The target was glucose-1-phosphate adenylyltransferase from Pentapetalae: MMPKYMQDTMMLGADYYETDAEVASLLAEGRVPIGIGENTKIKDCIIDKNARIGKNVVIANSAGIQEADRSLEGFYIRSGVTIILKNSVIQDGFVI

The starting binder was this nanobody, numbered sequentially along its chain: EVQLVESGGGLVQPGGSLRLSCTASGMILRILPMGWYRQAPGNQRELAATIRLFGSLYYADSVKGRFTISRDKNTVYLQMNSLKPEDTAVYYCHLFGWNEGGDISDYWGQGTQVTVSS

Here is the predicted structure of the unmutated complex.
């Protein structure tokens, strides 16, 4: 299991818990479980409740964007900080 | 409901100083980012300075070295030194807080005018 890396990031947690069986079922269907997938790297982020962040995701804002409304993709950027919306899904391999 | 009140703006000569303050009321987390945007006539609002998560500081290149952002409890300050006419703008305080639905949301002040003129 590859470790995930988070720097200067706040997680607000989850309203409910998925069992190991539920996680396995979600993964078998190609869906993203609640939490943060393997080998994902996150910097300068606020992760709202029940976010589903996939494997090999990079949330680094390498472009230095100070403001963006990407709420249809599950996030927005304000003051250079990435906000991952409540109940949103960030697919495997996505780069912010 | 989170509310922000800015103060400290005004008219000042080039080279002068002003200190802006923004006091937040309501449900906020002081470890979340707090900062200042500005908007000159005909321009888009731009980030001037912010205190990010866990206290890291950001300054726009146009103000670096002249502006200092700081925070004391629910109040964020912007010390503006060596002011130039180009700094003329409405300055808006920004922070994240909890809305009534329990979600993280943006909150903005009403704005305070800073005018730098000879």
């Amino acid at each position: 299991m590859m470790p995930k890396y988070m720097q200067d990031t706040m997680m607000l947690g989850a309203d409910y818990y998925e069992t190991d069986a539920e996680v396995a079922s979600l993964l078998a269907e190609g869906r993203v479980p609640i939490g943060i997938g393997e080998n994902t790297k996150i910097k300068d982020c606020i992760i709202d409740k029940n976010a589903r962040i996939g494997k090999n995701v990079v949330i680094a804002n390498s472009a230095g964007i100070q403001e963006a409304d990407r709420s249809l993709e599950g996030f927005y950027i304000r003051s250079g900080v990435t906000i991952i919306l409540k109940n949103s899904v960030i697919q495997d391999g996505f780069v912010i | 409901e989170v509310q922000l009140v800015e103060s400290g703006g005004g008219l000042v000569q080039p080279g002068g100083s002003l200190r802006l303050s923004c006091t937040a009321s309501g449900m906020i987390l002081r470890i979340l980012p707090m900062g200042w945007y500005r908007q000159a006539p005909g321009n888009q609002r731009e980030l001037a300075a912010t205190i990010r998560l866990f206290g890291s500081l950001y300054y726009a290149d146009s103000v670096k070295g002249r502006f200092t952002i700081s925070r004391d409890k629910n109040t964020v300050y912007l010390q503006m030194n060596s002011l130039k006419p180009e700094d003329t703008a409405v300055y808006y305080c920004h922070l994240f807080g909890w809305n009534e639905g329990g979600d993280i949301s943006d909150y903005w002040g009403q704005g305070t005018q800073v005018t730098v003129s000879s």

Every structure and binding outcome here was computed, and none was measured.

The first step was Ile31Leu+Asp106Pro. The binder's Ile31 had rested against target Met10, and its Asp106 had formed a salt bridge with target Arg78. With these changes, the binder was predicted to hold the target far less firmly. No reliable pose emerged, though proline could not have kept that charge pair.

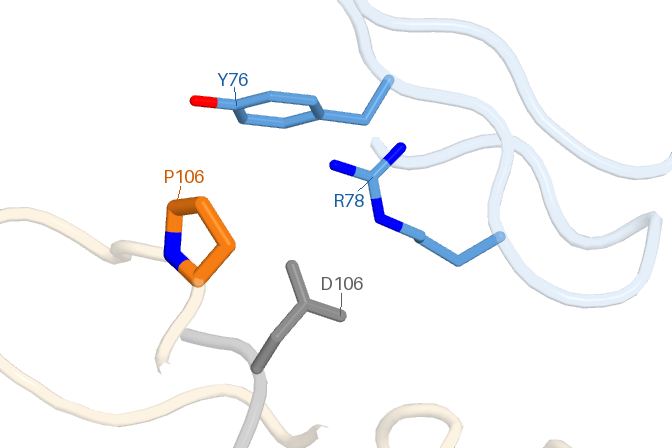
Asp106Pro, with the old side chain in gray, the new one in orange, and target Tyr76 and Arg78 in blue. These views use one predicted model apiece and draw its polar contacts as dashes; some don't hold up in repeat predictions, and the text doesn't count them.

Next came Thr50Ser+Gly101Asp+Asp106Tyr, replacing the same aspartate and two residues that had grazed target Ser79 and Lys86, respectively. As long as these were included, the binder was expected to underperform the starting design badly. It could not be placed with confidence, so the cause remained unclear.

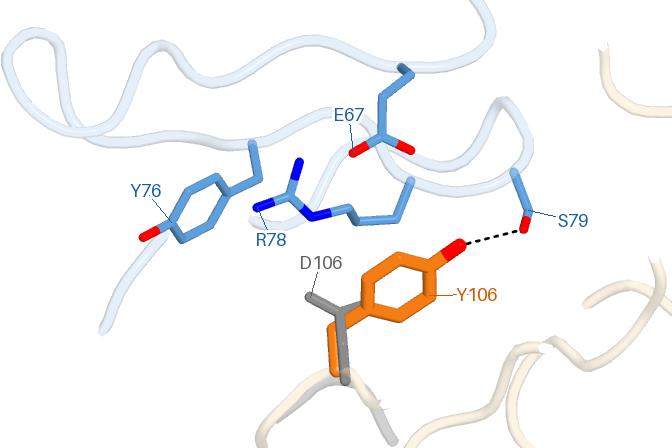
Asp106Tyr beside target Glu67, Tyr76, Arg78 and Ser79.

Thr50Gln+Leu53Ile+Gly101Leu revisited those two glancing positions and altered Leu53 in CDR2, which had lain against target Met10 and Ile46. As a result, much predicted affinity was lost. The pose was too uncertain to explain why.

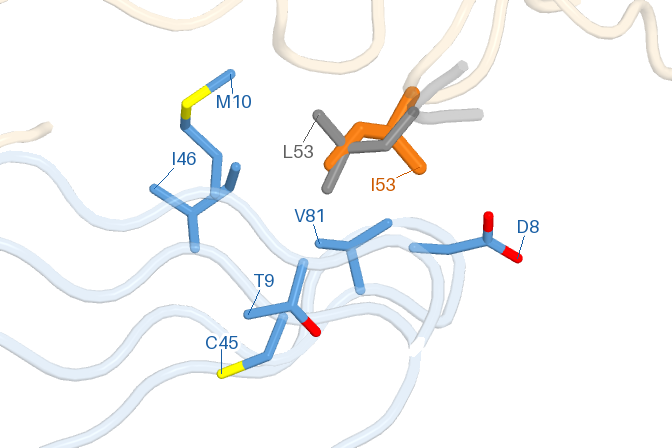
Leu53Ile with target residues including Met10, Ile46 and Val81.

In Tyr58Arg+Gly102Arg, the old tyrosine had leaned on target Gln66, while the glycine had brushed target Lys86. Under this pair, modelled affinity went down. There was again no dependable pose, although an arginine near that lysine might have been repelled.

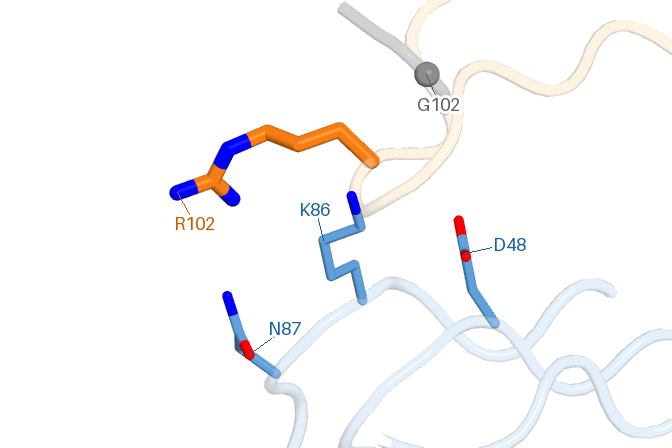
Gly102Arg, laid onto the earlier design's pose, with target Asp48, Lys86 and Asn87.

Then came Ser56Lys+Asp106Glu. Ser56 in CDR2 had no stable partner, whereas Asp106 in CDR3 paired with target Arg78. When these changes were made, predicted binding went up sharply, and this design became the current lead. Lys56 formed salt bridges with target Asp8 and Asp44, while Glu106 kept the bridge to Arg78 and reached target Tyr76. A positive charge between two acids plausibly helped, but neither change was tested alone.

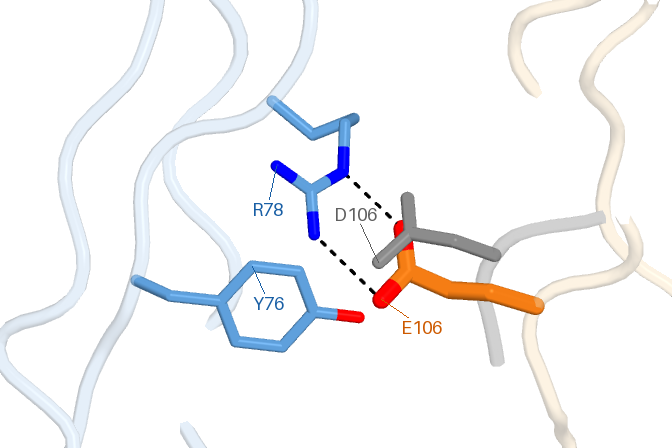
Asp106Glu with target Tyr76 and Arg78.

Pro33Ile+Leu53Pro+Phe96Leu involved all three CDRs. On the target, the old proline had touched Ile46 and Val81, the leucine Cys45 and Ile46, and the phenylalanine Ile83. The computed verdict was an improvement on the current lead, and all three were carried forward. Ile33 added target Ser79 to its partners, Pro53 kept Ile46, and Leu96 kept Ile83. Elsewhere, binder Arg30 met target Met10, and framework Arg45 paired with target Glu67. The new shapes may together have fitted the target's hydrophobic strands better.

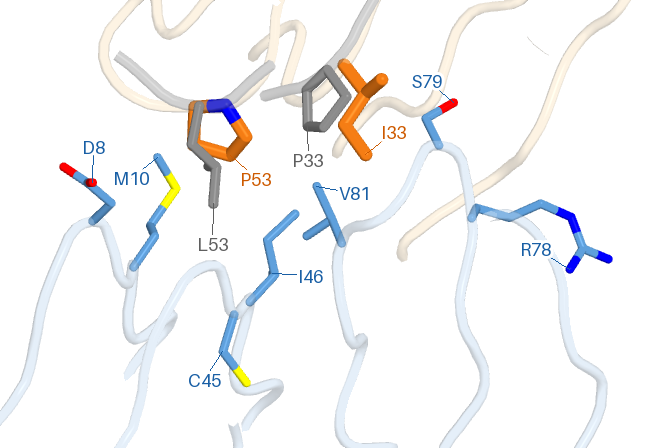
Leu53Pro+Pro33Ile with target residues including Ile46, Ser79 and Val81.

Leu32Thr+Lys56Leu replaced a CDR1 leucine lying on target Met10 and Ile46, and the lysine bridging target Asp8 and Asp44. With these changes, the modelled binder held the target much less firmly. Thr32 made no lasting contact, and Leu56 merely rested against Asp8. Losing both hydrophobic packing and charge pairing was the likely cost.

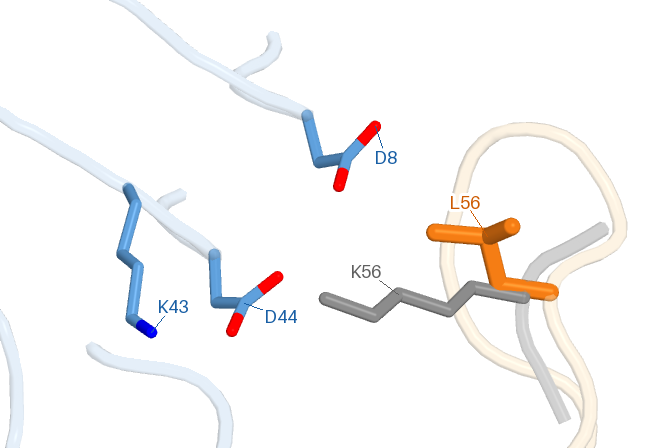
Lys56Leu near target Asp8, Lys43 and Asp44.

Leu32Arg+Leu96His exchanged that same leucine and the one covering target Ile83. As long as this pair was present, the binder was predicted to fall far short of the current lead. The pose shifted, Arg32 found no steady partner, and His96 lay against target Arg78 instead. These polar side chains probably made poor substitutes on a greasy surface.

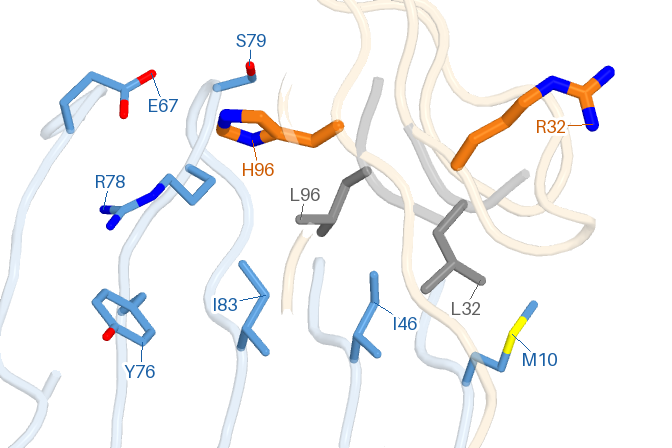
Leu96His+Leu32Arg with target residues including Met10, Ile46, Arg78 and Ile83.

In Ile33Tyr+Glu106Tyr, the isoleucine had touched target Ile46, Ser79 and Val81, and the glutamate had paired with target Arg78. As a result of this step, a great deal of computed affinity was lost. Tyr33 kept those contacts and even hydrogen-bonded to the backbone of Arg78. However, Tyr106 could not form a salt bridge, and binder Arg45 lost its own with target Glu67. The new contacts apparently did not compensate.

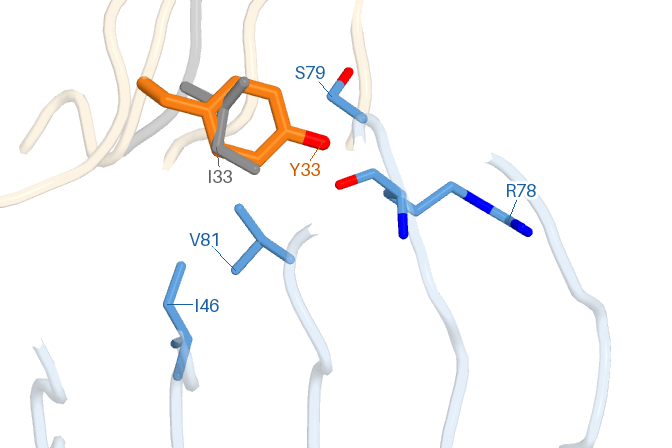
Ile33Tyr among target Ile46, Arg78, Ser79 and Val81.

Trp98Met+Ile104Tyr altered two CDR3 residues that had shared target Leu12, the isoleucine also touching target Asp48. Under these changes, predicted affinity went down. Met98 stayed on Leu12, but Tyr104 left it, lying against target Asp48 and Ile83. Binder Gly102 also lost its backbone hydrogen bond to target Lys86, suggesting that the loop sat differently.

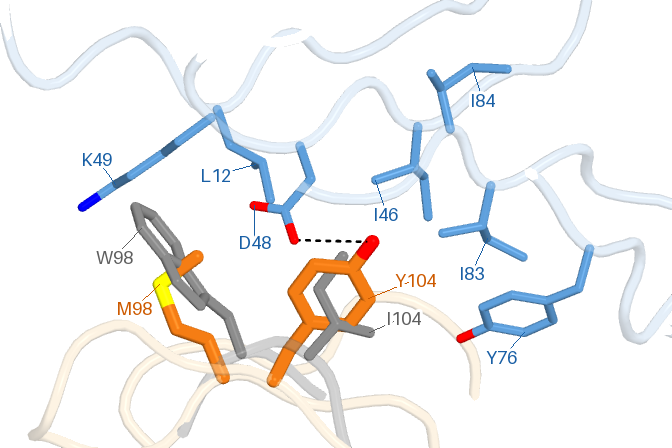
Ile104Tyr+Trp98Met with target residues including Leu12, Asp48 and Ile83.

Phe54Trp+Gly102Tyr replaced a CDR2 ring spanning target Asp8, Thr9 and Met10, and the glycine bonded to target Lys86. When both were made, modelled binding fell. Trp54 lost Thr9, Tyr102 only skimmed target Lys49 and Lys86, and binder Arg52 lost its hydrogen bond to target Gln66. Extra bulk at either site may have disturbed the fit.

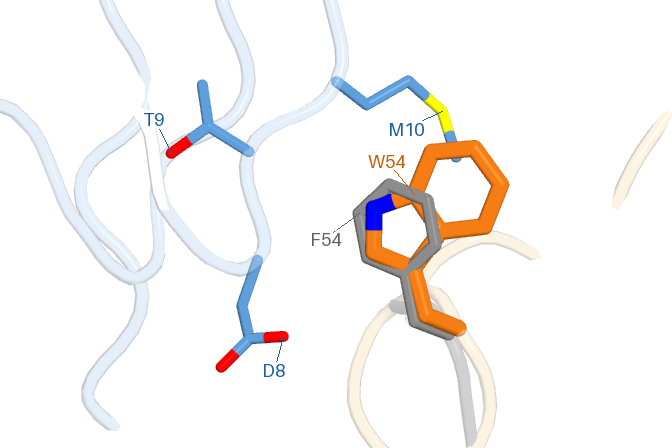
Phe54Trp beside target Asp8, Thr9 and Met10.

Arg30Ser+Leu32Val+Phe54Tyr changed three residues that had all touched target Met10. The prediction was a regression from the current lead. Ser30 lost contact, while Val32 and Tyr54 kept their partners, and the tyrosine added a hydrogen bond to the backbone of target Thr9. Binder Ile33 came away from target Ile46 and Ser79, so looser CDR1 packing may have outweighed the new bond.

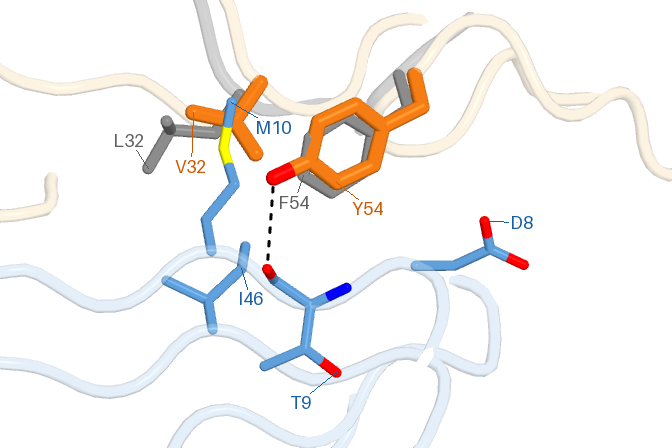
Phe54Tyr+Leu32Val with target Asp8, Thr9, Met10 and Ile46.

Ile33Trp+Lys56Thr replaced the isoleucine on target Ile46, Ser79 and Val81, and the lysine between target Asp8 and Asp44. With this pair, the binder was expected to hold the target far less firmly. Trp33 traded Ser79 for target Arg78 and Ile83, while Thr56 had no stable contact. The missing salt bridges, the oversized ring or both could have been responsible.

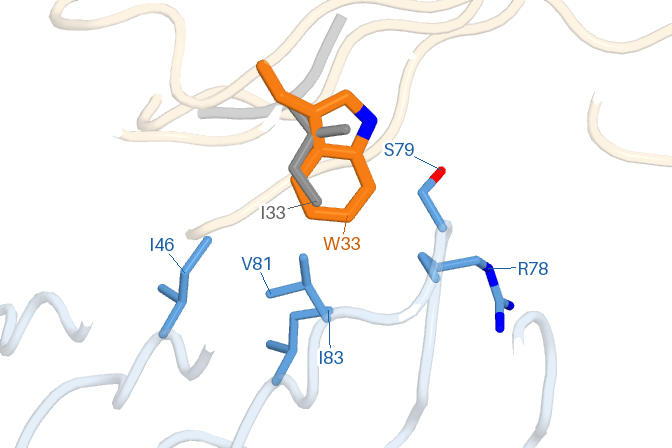
Ile33Trp among target Ile46, Arg78, Ser79, Val81 and Ile83.

Then came Leu32Glu+Ile104Thr+Glu106Tyr. On the target, the leucine had touched Met10 and Ile46, the isoleucine Leu12 and Asp48, and the glutamate Arg78. As long as all three were included, the binder was predicted to track the current lead closely, and they were not adopted. Glu32 kept Met10, Thr104 made only faint contacts, and Tyr106 hydrogen-bonded to target Glu67 and Ser79 while resting on Arg78. Those bonds may have offset the lost packing and salt bridge.

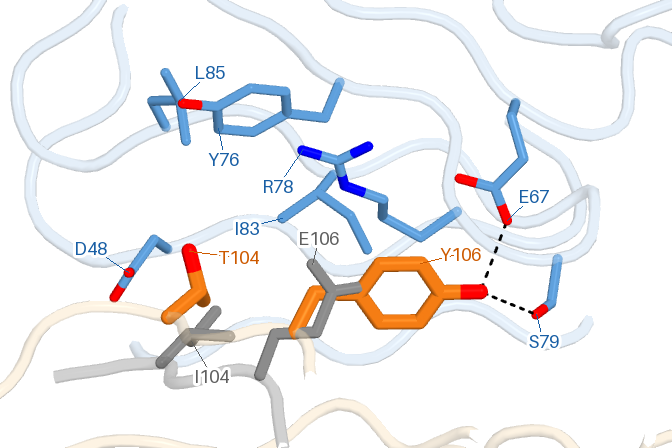
Ile104Thr+Glu106Tyr with target residues including Asp48, Glu67, Arg78 and Ser79.

In Gly97His+Trp98Leu, the glycine had no regular partner, and the tryptophan had lain on target Leu12. As a result of these changes, predicted affinity was gained, and this design became the current lead. His97 made no steady contact either, and Leu98 kept Leu12, but binder His94 now touched target Arg78 and hydrogen-bonded to target Ser79. The benefit may have been indirect, through a reseating of CDR3.

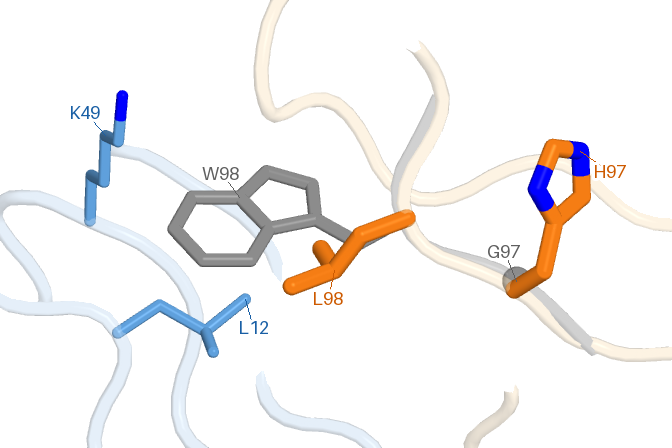
Trp98Leu+Gly97His near target Leu12 and Lys49.

Ile33Asn+Phe54Trp+Tyr58Thr followed. On the target, the isoleucine had covered Ile46 and Val81, the phenylalanine had spanned Asp8 to Met10, and the tyrosine had hydrogen-bonded to Gln66. Under these changes, computed affinity dropped steeply. The pose moved and Trp54 spread onto target Asp44, Cys45, Ile46 and Val81, but Asn33 scarcely reached target Ser79 and Thr58 lost contact. One broader footprint apparently could not replace the other two.

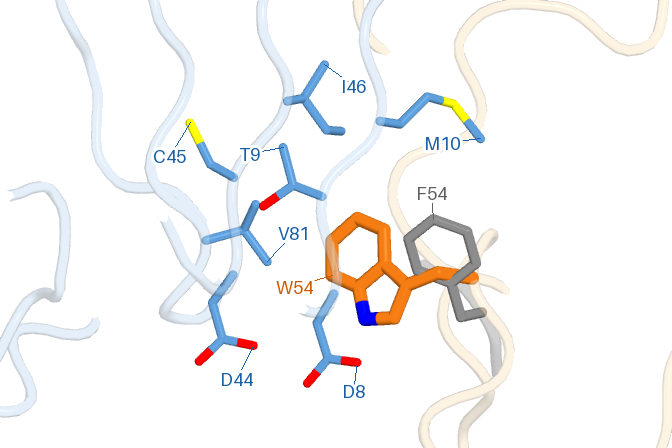
Phe54Trp with target residues including Asp8, Met10, Asp44, Ile46 and Val81.

Phe54Trp+Glu106Asp enlarged the ring on target Asp8, Thr9 and Met10, and shortened the acid paired with target Arg78. When these changes were made, predicted binding went down. Both new residues kept the old contacts, which left the result largely unexplained, although binder Leu98 slipped off target Leu12.

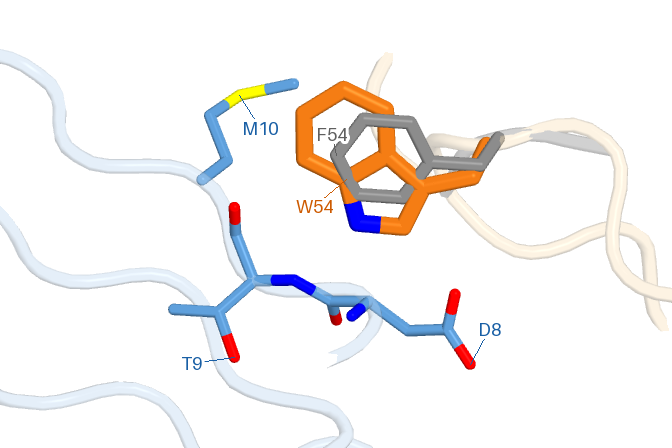
Phe54Trp against target Asp8, Thr9 and Met10.

The best design overall, predicted to bind far better than the start and with a confidently modelled interface, carried Pro33Ile+Leu53Pro+Ser56Lys+Phe96Leu+Gly97His+Trp98Leu+Asp106Glu: EVQLVESGGGLVQPGGSLRLSCTASGMILRILIMGWYRQAPGNQRELAATIRPFGKLYYADSVKGRFTISRDKNTVYLQMNSLKPEDTAVYYCHLLHLNEGGDISEYWGQGTQVTVSS

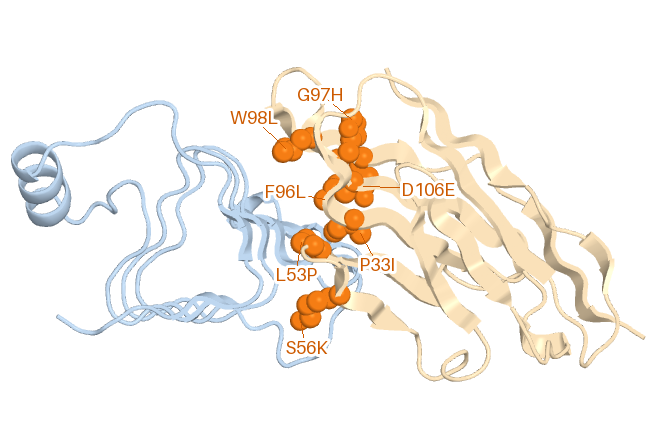
The whole final complex, with the target in pale blue, the binder in pale orange, and side chains that differ from the start as orange spheres.

The predictions favored a binder that covered the target's hydrophobic surface with moderately sized nonpolar side chains. Binder Leu32 and Phe54 lay on target Met10, Ile33 and Pro53 on target Ile46, Leu96 on target Ile83, and Leu98 and Ile104 on target Leu12. Around these they favored complementary charges: binder Lys56 for target Asp8 and Asp44, Glu106 for target Arg78, Arg45 for target Glu67, and Asp103 for target Lys86. Binder Tyr37, Arg52, Tyr58 and His94 supplied hydrogen bonds to target Gln66 or Ser79.

Because changes always came in groups, the lessons for single positions remained inferences. The predictions disfavored binders with an aromatic or asparagine at 33, a ring larger than phenylalanine at 54, histidine at 96, or a replacement for Lys56 or Tyr58. Polar residues at 32 were tolerated only in a design that kept their contact with target Met10, and an uncharged residue at 106 only where it found new hydrogen bonds. Above all, the predictions favored keeping snug packing and polar partners together over adding bulk to gain contacts.